# Serial Substitutions in a Minibinder Against an Archaeal Arsenate Reductase (Glutaredoxin)

The target was arsenate reductase (glutaredoxin) from an archaeon; the sequence may be one domain of it.

Target sequence: MKYYHNPRCSKSRQGLEFIPSNCKIILYLKEDVSADDYASILQRYDGNVLDLLRNQELPAKGVNFNSYRIDELAEFLTQNPIVLQRPILDDGESIIIGRPVENISTHLNI

Starting binder, 81 residues: DLLEIVEKKLKRIREAYKKAKDEDLKEEVFIEFIRLRQKVLEILKEEEDEEIKEKVKEVLQKYRDIFWEEDDKVFGKDDDD

Structure prediction before any mutation:
């Protein structure tokens, strides 16, 4: 189980209270998240892949992400991790965006 | 004895938070608090003495309120809601 965390995001801080003690907290802006890990997130997310992207960030401006393959998006995220939506819970099967943060607590049955 | 151990660990973590000179170190210490809190709550599921459970939860809540207030001052709200 992995929790992708940004300390400057209030929803990301709020979600910390729901995760179990064995959950790996990943500071994805400071740690090197692999292209394979990003690709796994993008592939397993049950929804529009664009939900996982923050279009307001400078590296994302003017980019047509609809034309990207998943491997291209994963590589883009290795170069521009600020574009990743947060927080993200990866329980090993499902990808949950904590927006609203209750998506995490509902998924964990809290 | 569990209460004494937990309270000592929480005091040490809070002192480390105050002494941390930069935001990165403060966040590392804040995460240490989060991990300790979750571990203690899991231990309490197995604790049979309800008075001990209540006292430990009270101390955890006290420090939770302190840490969240202090962490919000350091990091603020720069998130797009």
């Amino acid at each position: 189980m992995k929790y992708y965390h940004n300390p400057r995001c209030s929803k990301s801080r709020q979600g910390l209270e729901f995760i179990p003690s064995n959950c790996k907290i990943i500071l994805y802006l400071k740690e090197d998240v692999s292209a394979d890990d990003y690709a796994s997130i993008l592939q397993r997310y049950d929804g529009n892949v664009l939900d996982l992207l923050r279009n307001q960030e400078l590296p994302a401006k003017g980019v047509n992400f609809n034309s990207y393959r998943i491997d291209e998006l994963a590589e883009f995220l290795t170069q521009n991790p600020i574009v990743l939506q947060r927080p993200i819970l990866d329980d090993g099967e499902s990808i949950i965006i904590g927006r609203p943060v209750e998506n995490i607590s509902t998924h964990l049955n809290i | 004895d569990l209460l004494e151990i937990v309270e000592k660990k929480l005091k040490r973590i809070r002192e480390a938070y105050k002494k941390a000179k930069d935001e990165d170190l403060k966040e590392e210490v804040f995460i240490e608090f989060i991990r300790l809190r979750q571990k203690v709550l899991e231990i309490l599921k197995e604790e049979e003495d309800e008075e001990i459970k209540e006292k430990v939860k009270e101390v955890l809540q006290k420090y939770r309120d302190i840490f969240w207030e202090e962490d919000d001052k350091v990091f603020g709200k720069d998130d797009d809601d």

All structures, and the direction of every change in binding, were computed; none was confirmed by measurement.

## 1. p.Glu27Arg, p.Lys39Arg, p.Phe75His and p.Asp78Tyr

The starting binder served as the first reference. In its helix 2, Glu27 packed on the target's Pro7 and Lys39 lay at the edge of Ser21. In helix 3, Phe75 packed on Pro7 and Arg8, and in the C-terminal loop Asp78 made slight contact with Arg8. Engagement of the target by the quadruple variant was predicted to wane, and the reference was kept. The variant could not be placed reliably, so its new contacts are unknown. Arginine at 27 probably added positive charge where the target already presented Arg8.

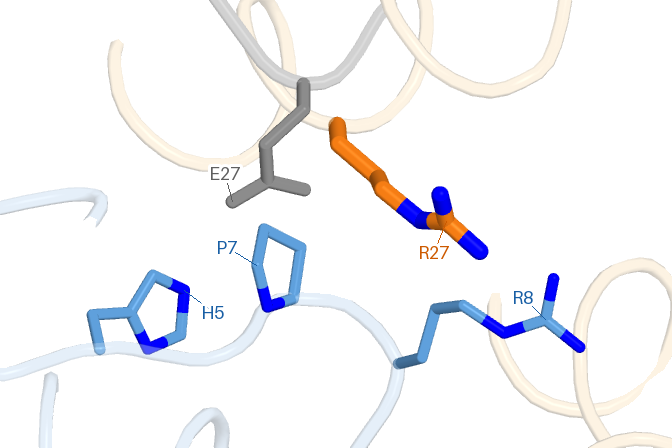
Close-up of p.Glu27Arg with the target's His5, Pro7 and Arg8 (old side chain gray, new one orange, target residues blue). Here and below, any dashes link polar atoms that lie close in one sampled model; some don't hold up in repeat predictions, and the text doesn't count them.

## 2. p.Asp24Asn, p.Glu27Arg and p.Asp78Leu

Asp24, in helix 2 of the binder, formed a salt bridge with the target's Lys30. Glu27 packed on Pro7, and Asp78 only grazed Arg8. Following these three substitutions, the binder was expected to bind the target less tightly than the reference, which stayed in place. The model gave no trustworthy position for the variant. Asparagine is neutral, so the charge pairing with Lys30 was probably lost.

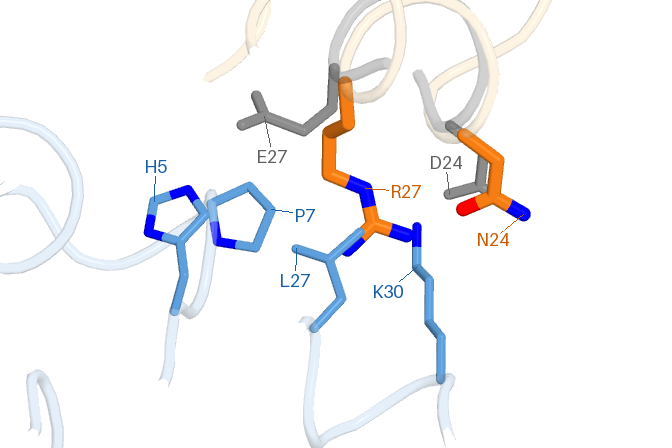
Close-up of p.Glu27Arg and p.Asp24Asn, the variant laid onto the reference's pose, with the target's His5, Pro7, Leu27 and Lys30.

## 3. p.Glu27Ser, p.Phe30Tyr, p.Phe75Arg and p.Asp79Val

In the reference, Glu27 packed on the target's Pro7, Phe30 on Leu16, and Phe75 on Pro7 and Arg8, while Asp79 in the C-terminal loop formed a salt bridge with Arg86. The variant was annotated, by prediction, as affinity-preserving, and the reference was retained. Ser27 and Tyr30 kept their predecessors' packing. Arg75 made only light contact with Pro7, Arg8 and Arg13, and Val79 had no steady partner. Elsewhere, the binder's Arg37 lost its salt bridge with Glu17, Glu42 its hydrogen bond to the Ser21 backbone, and Trp68 its packing on Arg13. Arg64 gained packing on Glu17, and Asp80 gained packing and a salt bridge with Lys11. That new charge pair may have offset some of the losses.

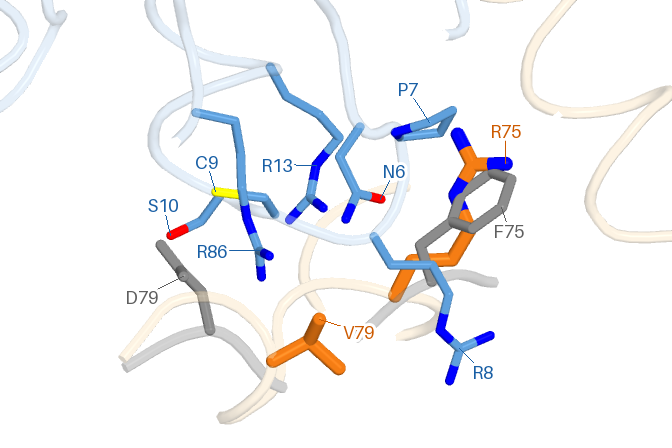
Close-up of p.Asp79Val and p.Phe75Arg with the target's Asn6, Pro7, Arg8, Cys9, Ser10, Arg13 and Arg86.

## 4. p.Glu23Thr, p.Glu42Trp and p.Asp72Tyr

Glu23, in helix 2, formed a salt bridge with the target's Arg8. Glu42, further along that helix, hydrogen-bonded to Ser21 and to its backbone. Asp72, in helix 3, formed a salt bridge with Arg13. What happened to modelled binding with the triple variant was that it went down, and the reference stood. No new contacts could be assigned with confidence. Threonine and tyrosine carry no charge to pair with the two arginines, a likely part of the loss.

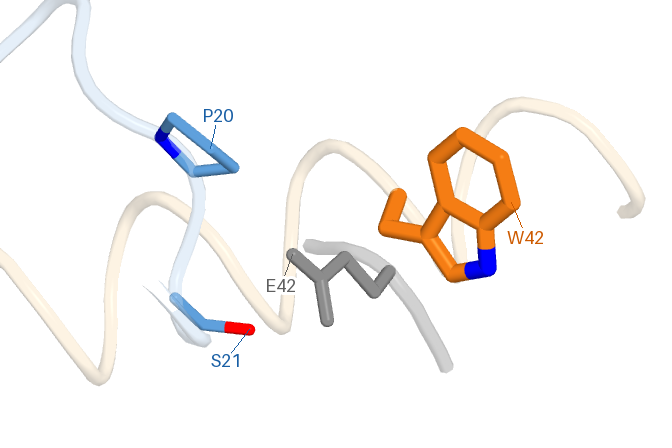
Close-up of p.Glu42Trp with the target's Pro20 and Ser21.

## 5. p.Glu27Trp, p.Phe30Asp, p.Arg35Met and p.Gln38Gly

All four positions lay in helix 2. Glu27 packed on the target's Pro7 and Phe30 on Leu16. Arg35 hydrogen-bonded to the backbone of Ser21 and Cys23 and packed on Ile25. Gln38 hydrogen-bonded to the backbone of Ile19 and packed on Ser21. The quadruple variant was entered as a predicted regression from the reference, which was not replaced. Its pose was too uncertain to read. Aspartate at 30 probably set a charge against nonpolar Leu16.

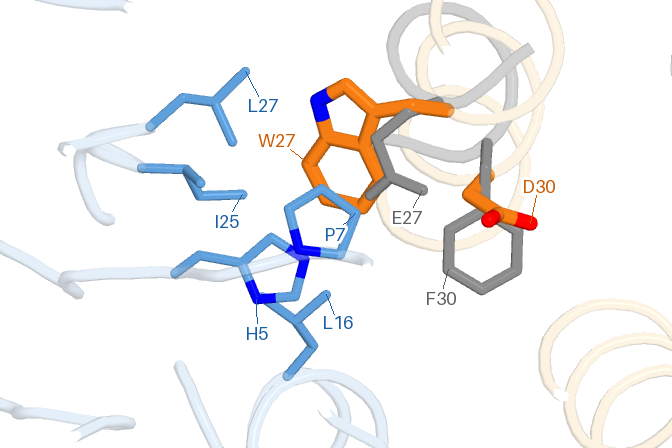
Close-up of p.Glu27Trp and p.Phe30Asp with the target's His5, Pro7, Leu16, Ile25 and Leu27.

## 6. p.Gln38Glu, p.Glu42Leu, p.Arg64Asn and p.Gly76Lys

Gln38 hydrogen-bonded to the Ile19 backbone of the target and packed on Ser21, while Glu42 hydrogen-bonded to Ser21 and its backbone. In helix 3, Arg64 formed a salt bridge with Glu17, and the backbone of Gly76 hydrogen-bonded to Arg13. Put simply, the four changes were predicted to make the binder stick to the target less tightly, and the reference remained. The replacement contacts could not be resolved. Leucine's nonpolar side chain cannot hydrogen-bond to Ser21 as Glu42 did, which may have contributed.

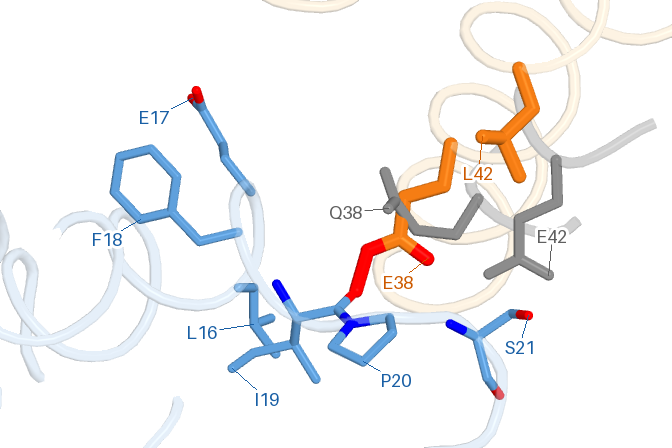
Close-up of p.Gln38Glu and p.Glu42Leu with the target's Leu16, Glu17, Phe18, Ile19, Pro20 and Ser21.

## 7. p.Glu23His, p.Arg35Lys, p.Gln38Phe and p.Lys39Ala

Here Glu23 paired with the target's Arg8, Arg35 hydrogen-bonded to the backbone of Ser21 and Cys23 and packed on Ile25, Gln38 hydrogen-bonded to the Ile19 backbone and packed on Ser21, and Lys39 sat at the margin near Ser21. Engagement of the target by this variant was computed to wane, leaving the reference as it was. Again, no firm pose emerged. Phenylalanine at 38 could not supply the side-chain hydrogen bond that glutamine made, a plausible cost.

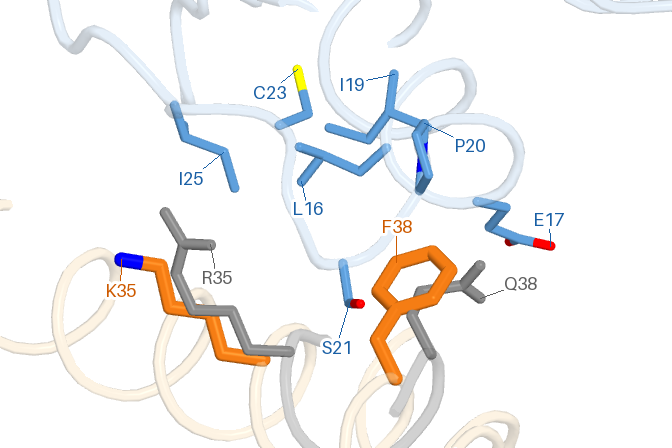
Close-up of p.Gln38Phe and p.Arg35Lys with the target's Leu16, Glu17, Ile19, Pro20, Ser21, Cys23 and Ile25.

## 8. p.Phe30Leu, p.Ile31Phe, p.Arg35Ala and p.Gln38Tyr

Phe30 packed on the target's Leu16 and Ile31 on Ile25 and Leu27. Arg35 and Gln38 hydrogen-bonded to the target's backbone, at Ser21 and Cys23 and at Ile19 respectively, and packed on Ile25 and Ser21. Following the four substitutions, the binder was predicted to bind the target less tightly, so the reference was carried on. The variant's contacts could not be determined. Alanine is too small and nonpolar to replace arginine's hydrogen bonds, which probably counted against it.

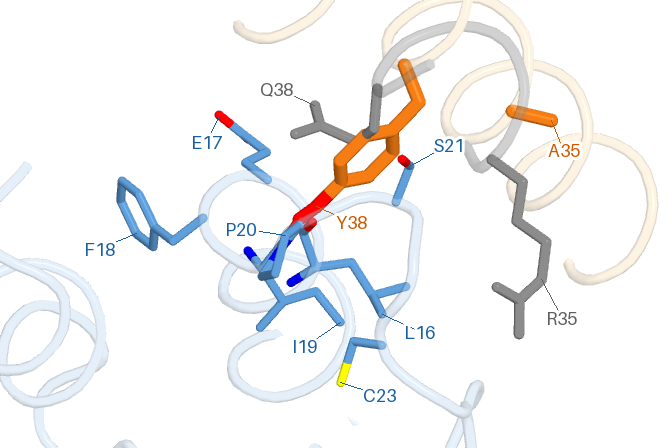
Close-up of p.Gln38Tyr and p.Arg35Ala with the target's Leu16, Glu17, Phe18, Ile19, Pro20, Ser21 and Cys23.

## 9. p.Arg35Gln, p.Phe75Met and p.Asp80Asn

Arg35 hydrogen-bonded to the backbone of the target's Ser21 and Cys23 and packed on Ile25. Phe75 packed on Pro7 and Arg8. Asp80, in the C-terminal loop, formed salt bridges with Arg54 and Arg86, and its backbone hydrogen-bonded to Arg99. The triple variant was annotated as strongly affinity-enhancing, by prediction, and became the new reference. Gln35 kept only the packing on Ile25, and Met75 only that on Pro7. Asn80 exchanged its earlier contacts for a backbone-to-backbone hydrogen bond with Arg8. The binder's Gln38 and Arg64 gained packing on Glu17. These contacts do not account for so large a gain, and the three changes were not separated.

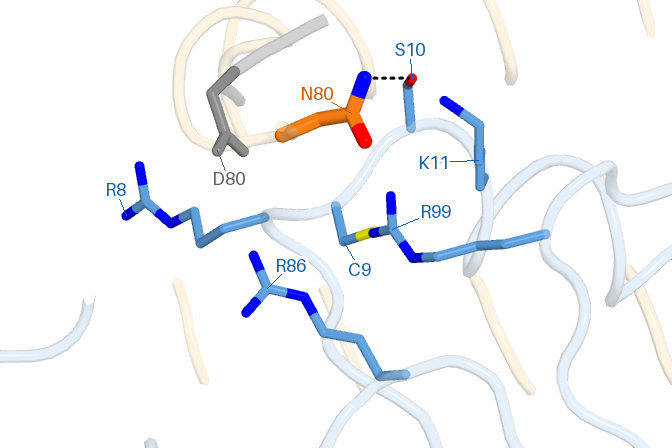
Close-up of p.Asp80Asn, the old binder laid onto the new pose, with the target's Arg8, Cys9, Ser10, Lys11, Arg86 and Arg99.

## 10. p.Lys39Ile, p.Met75Phe and p.Asp79His

In the new reference, Lys39 lay at the fringe of the target's Ser21, Met75 packed on Pro7, and Asp79 lightly met Arg8. What happened to predicted binding with this variant was that it went down sharply, and the reference was kept. Ile39 packed on Ser21 and Phe75 on both Pro7 and Arg8, but His79 had no steady contact. Gln38 lost its packing on Glu17 and its hydrogen bond to that residue's backbone, and Arg64 lost its packing there. The weakened contact around Glu17 fits the decline, though its cause among the three cannot be told.

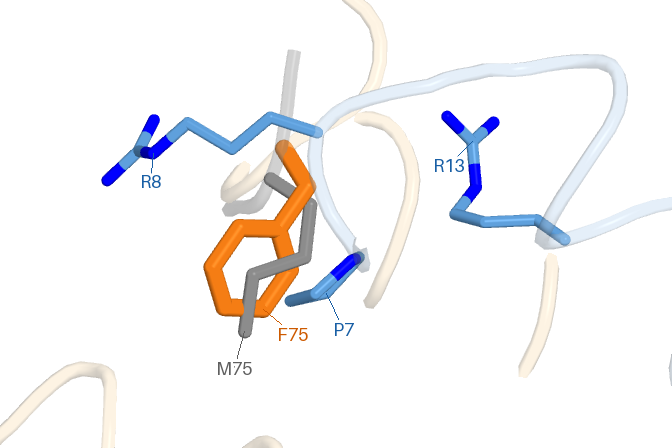
Close-up of p.Met75Phe with the target's Pro7, Arg8 and Arg13.

## 11. p.Glu27Ser, p.Phe30His and p.Asp71Ser

Glu27 packed on the target's Pro7 and now also formed a salt bridge with Lys30. Phe30 packed on Leu16, and Asp71, in helix 3, formed a salt bridge with Arg13. The triple variant was entered as a predicted regression from the reference, which held its place. Ser27 kept Pro7 but lost Lys30, His30 made only marginal contact with Arg13, and Ser71 retained a hydrogen bond to Arg13. Neutral serine cannot replace a charge pair, a likely part of the cost.

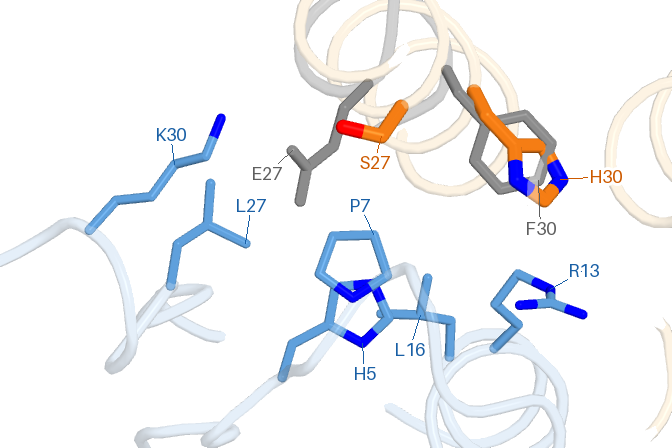
Close-up of p.Glu27Ser and p.Phe30His with the target's His5, Pro7, Arg13, Leu16, Leu27 and Lys30.

## 12. p.Ile31Met, p.Arg37Tyr and p.Trp68Met

Ile31 packed on the target's Ile25 and Leu27. Arg37, also in helix 2, formed a salt bridge with Glu17. Trp68, in helix 3, packed on Arg13 and Glu17 and hydrogen-bonded to Glu17. Put simply, this variant was predicted to stick to the target far less tightly, and the reference was unchanged. Its own contacts could not be established. Tyrosine lacks the positive charge that paired with Glu17, which may explain part of the drop.

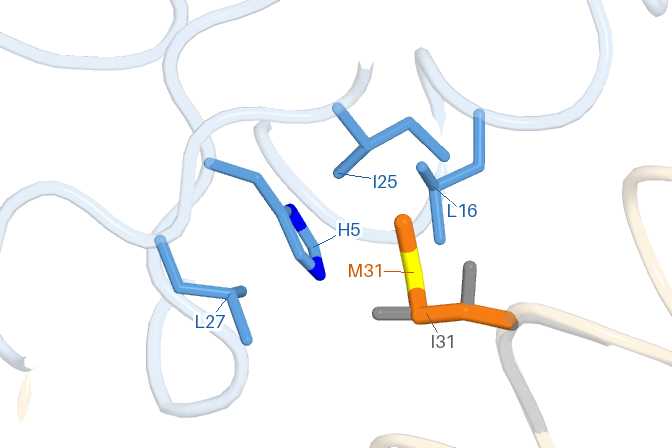
Close-up of p.Ile31Met, the variant laid onto the reference's pose, with the target's His5, Leu16, Ile25 and Leu27.

## 13. p.Lys39Phe, p.Phe67Met, p.Asp78Asn and p.Asp79Pro

Lys39 lay beside the target's Ser21 with little contact, and Asp79 was similarly peripheral to Arg8. Phe67, in helix 3, and Asp78 had no steady target contact. Engagement of the target by the quadruple variant was predicted to intensify, and it became the reference. Phe39 packed on Ser21, the backbone of Asn78 hydrogen-bonded to Arg8, and positions 67 and 79 changed little. Met75 gained packing on Arg13, and Asn80 gained hydrogen bonds to Asn6 and Arg86. Phe30 lost its packing on Leu16, and Arg64 its packing on Glu17. The added polar contacts in the loop may have outweighed those losses.

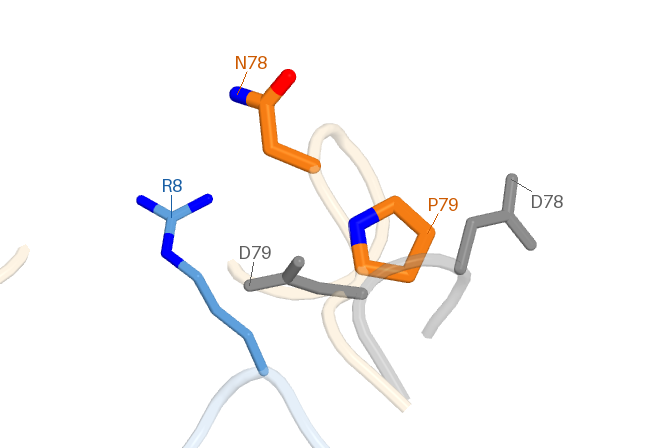
Close-up of p.Asp78Asn and p.Asp79Pro, the old binder laid onto the new pose, with the target's Arg8.

## 14. p.Asp1Ser, p.Glu27Thr and p.Glu51Thr

Asp1, at the binder's N-terminus, and Glu51, in helix 3, had no steady target contact. Glu27 packed on the target's Pro7 and Leu27. Following these substitutions, the binder was predicted to bind the target more tightly than the reference, and it took over that role. Thr27 kept both packing contacts, Ser1 and Thr51 still touched nothing steadily, and Phe30 regained its packing on Leu16. Threonine's small, partly nonpolar side chain may suit Pro7 and Leu27, but the contacts explain little of the gain.

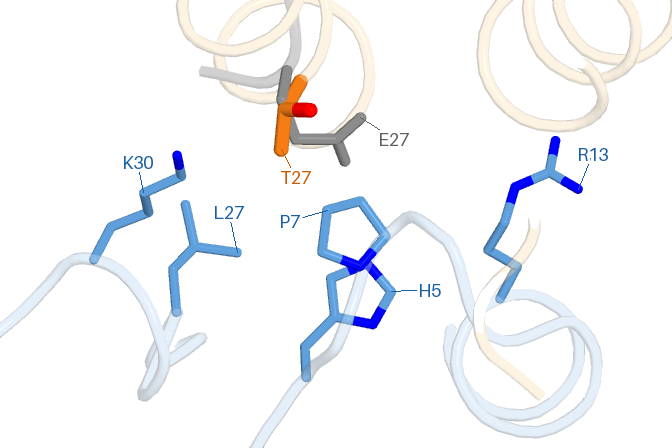
Close-up of p.Glu27Thr with the target's His5, Pro7, Arg13, Leu27 and Lys30.

## 15. p.Asp24Glu, p.Phe39Trp, p.Glu42Lys and p.Arg64Glu

Asp24 formed a salt bridge with the target's Lys30, Phe39 packed on Ser21, Glu42 hydrogen-bonded to Ser21 and its backbone, and Arg64 formed a salt bridge with Glu17. The variant was annotated, by prediction, as strongly affinity-lowering, and the reference was retained. Its pose was not dependable. Glutamate at 64 probably placed like charge against Glu17.

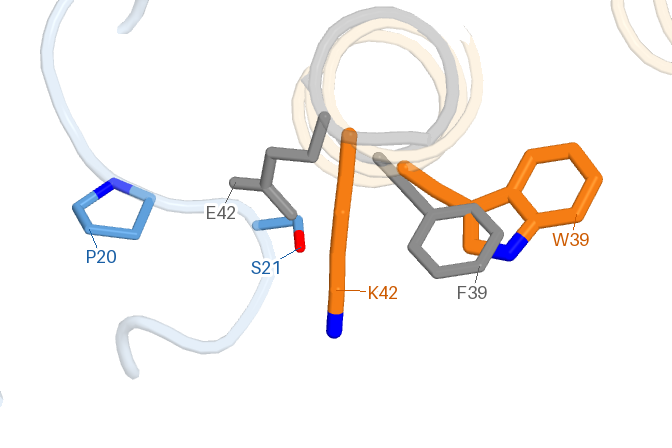
Close-up of p.Glu42Lys and p.Phe39Trp, the variant laid onto the reference's pose, with the target's Pro20 and Ser21.

## 16. p.Glu23Asp, p.Phe39Leu and p.Asn80Lys

Glu23 formed a salt bridge with the target's Arg8, and Phe39 packed on Ser21. Asn80 hydrogen-bonded to Asn6 and Arg86, while its backbone hydrogen-bonded to Arg86 and to the backbone of Arg8. What happened to modelled binding was that it went down, by a large margin, and the reference was not displaced. No reliable contacts were available for the variant. Lysine at 80 probably introduced repulsion near Arg86 and Arg8.

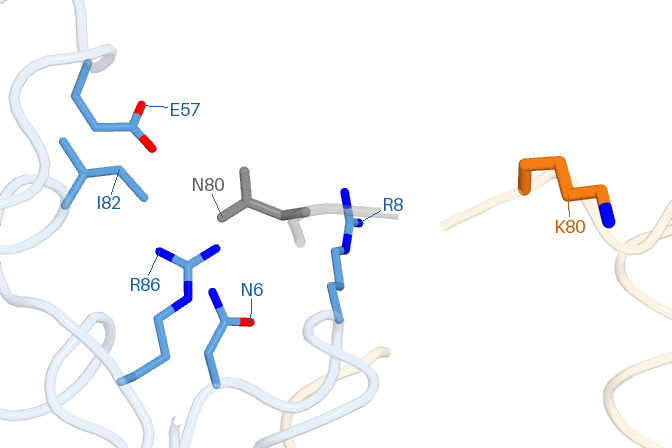
Close-up of p.Asn80Lys, the variant laid onto the reference's pose, with the target's Asn6, Arg8, Glu57, Ile82 and Arg86.

## Final binder

The overall best was the variant from section 14, with ten substitutions relative to the start and a large predicted improvement over it.

Final binder sequence: SLLEIVEKKLKRIREAYKKAKDEDLKTEVFIEFIQLRQFVLEILKEEEDETIKEKVKEVLQKYRDIMWEEDDKVMGKNPND

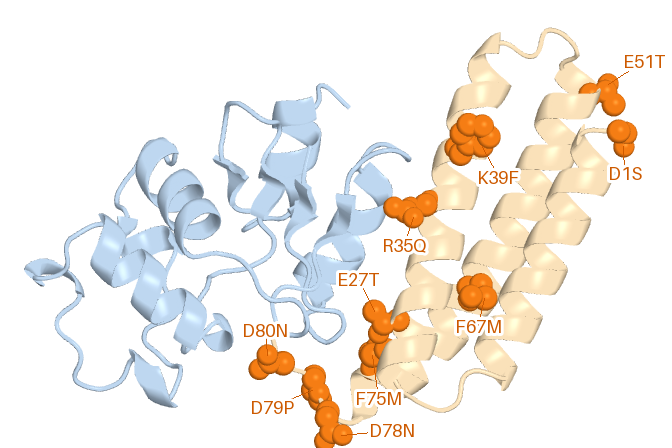
The whole final complex, with the target pale blue, the binder pale orange, and side chains that differ from the start shown as orange spheres.

## What this target wants from a binder

The predictions favored acidic side chains facing the target's basic residues: Glu23 for Arg8, Asp24 for Lys30, and Asp71 and Asp72 for Arg13. Basic Arg37 and Arg64 answered Glu17. Every set that altered one of these six was predicted to bind less tightly, even when the charge was kept, as in p.Glu23Asp and p.Asp24Glu.

Between them, helix 2 favored nonpolar Ile31 against Ile25 and Leu27, and an aromatic residue at 30 against Leu16; tyrosine there was tolerated. Gln38 and Glu42 supplied hydrogen bonds around Glu17, Ile19 and Ser21, and no set replacing either held its ground. Threonine at 27, glutamine at 35, phenylalanine at 39 and methionine at 75 each arrived in improved sets, as did asparagine at 80, whose polar contacts reached Asn6, Arg8 and Arg86.

The predictions advise against arginine at 27, lysine at 80, and loss of hydrogen-bonding side chains at 38 and 42. Because substitutions were always made together, these remain preferences of whole sets, not proven effects of single residues.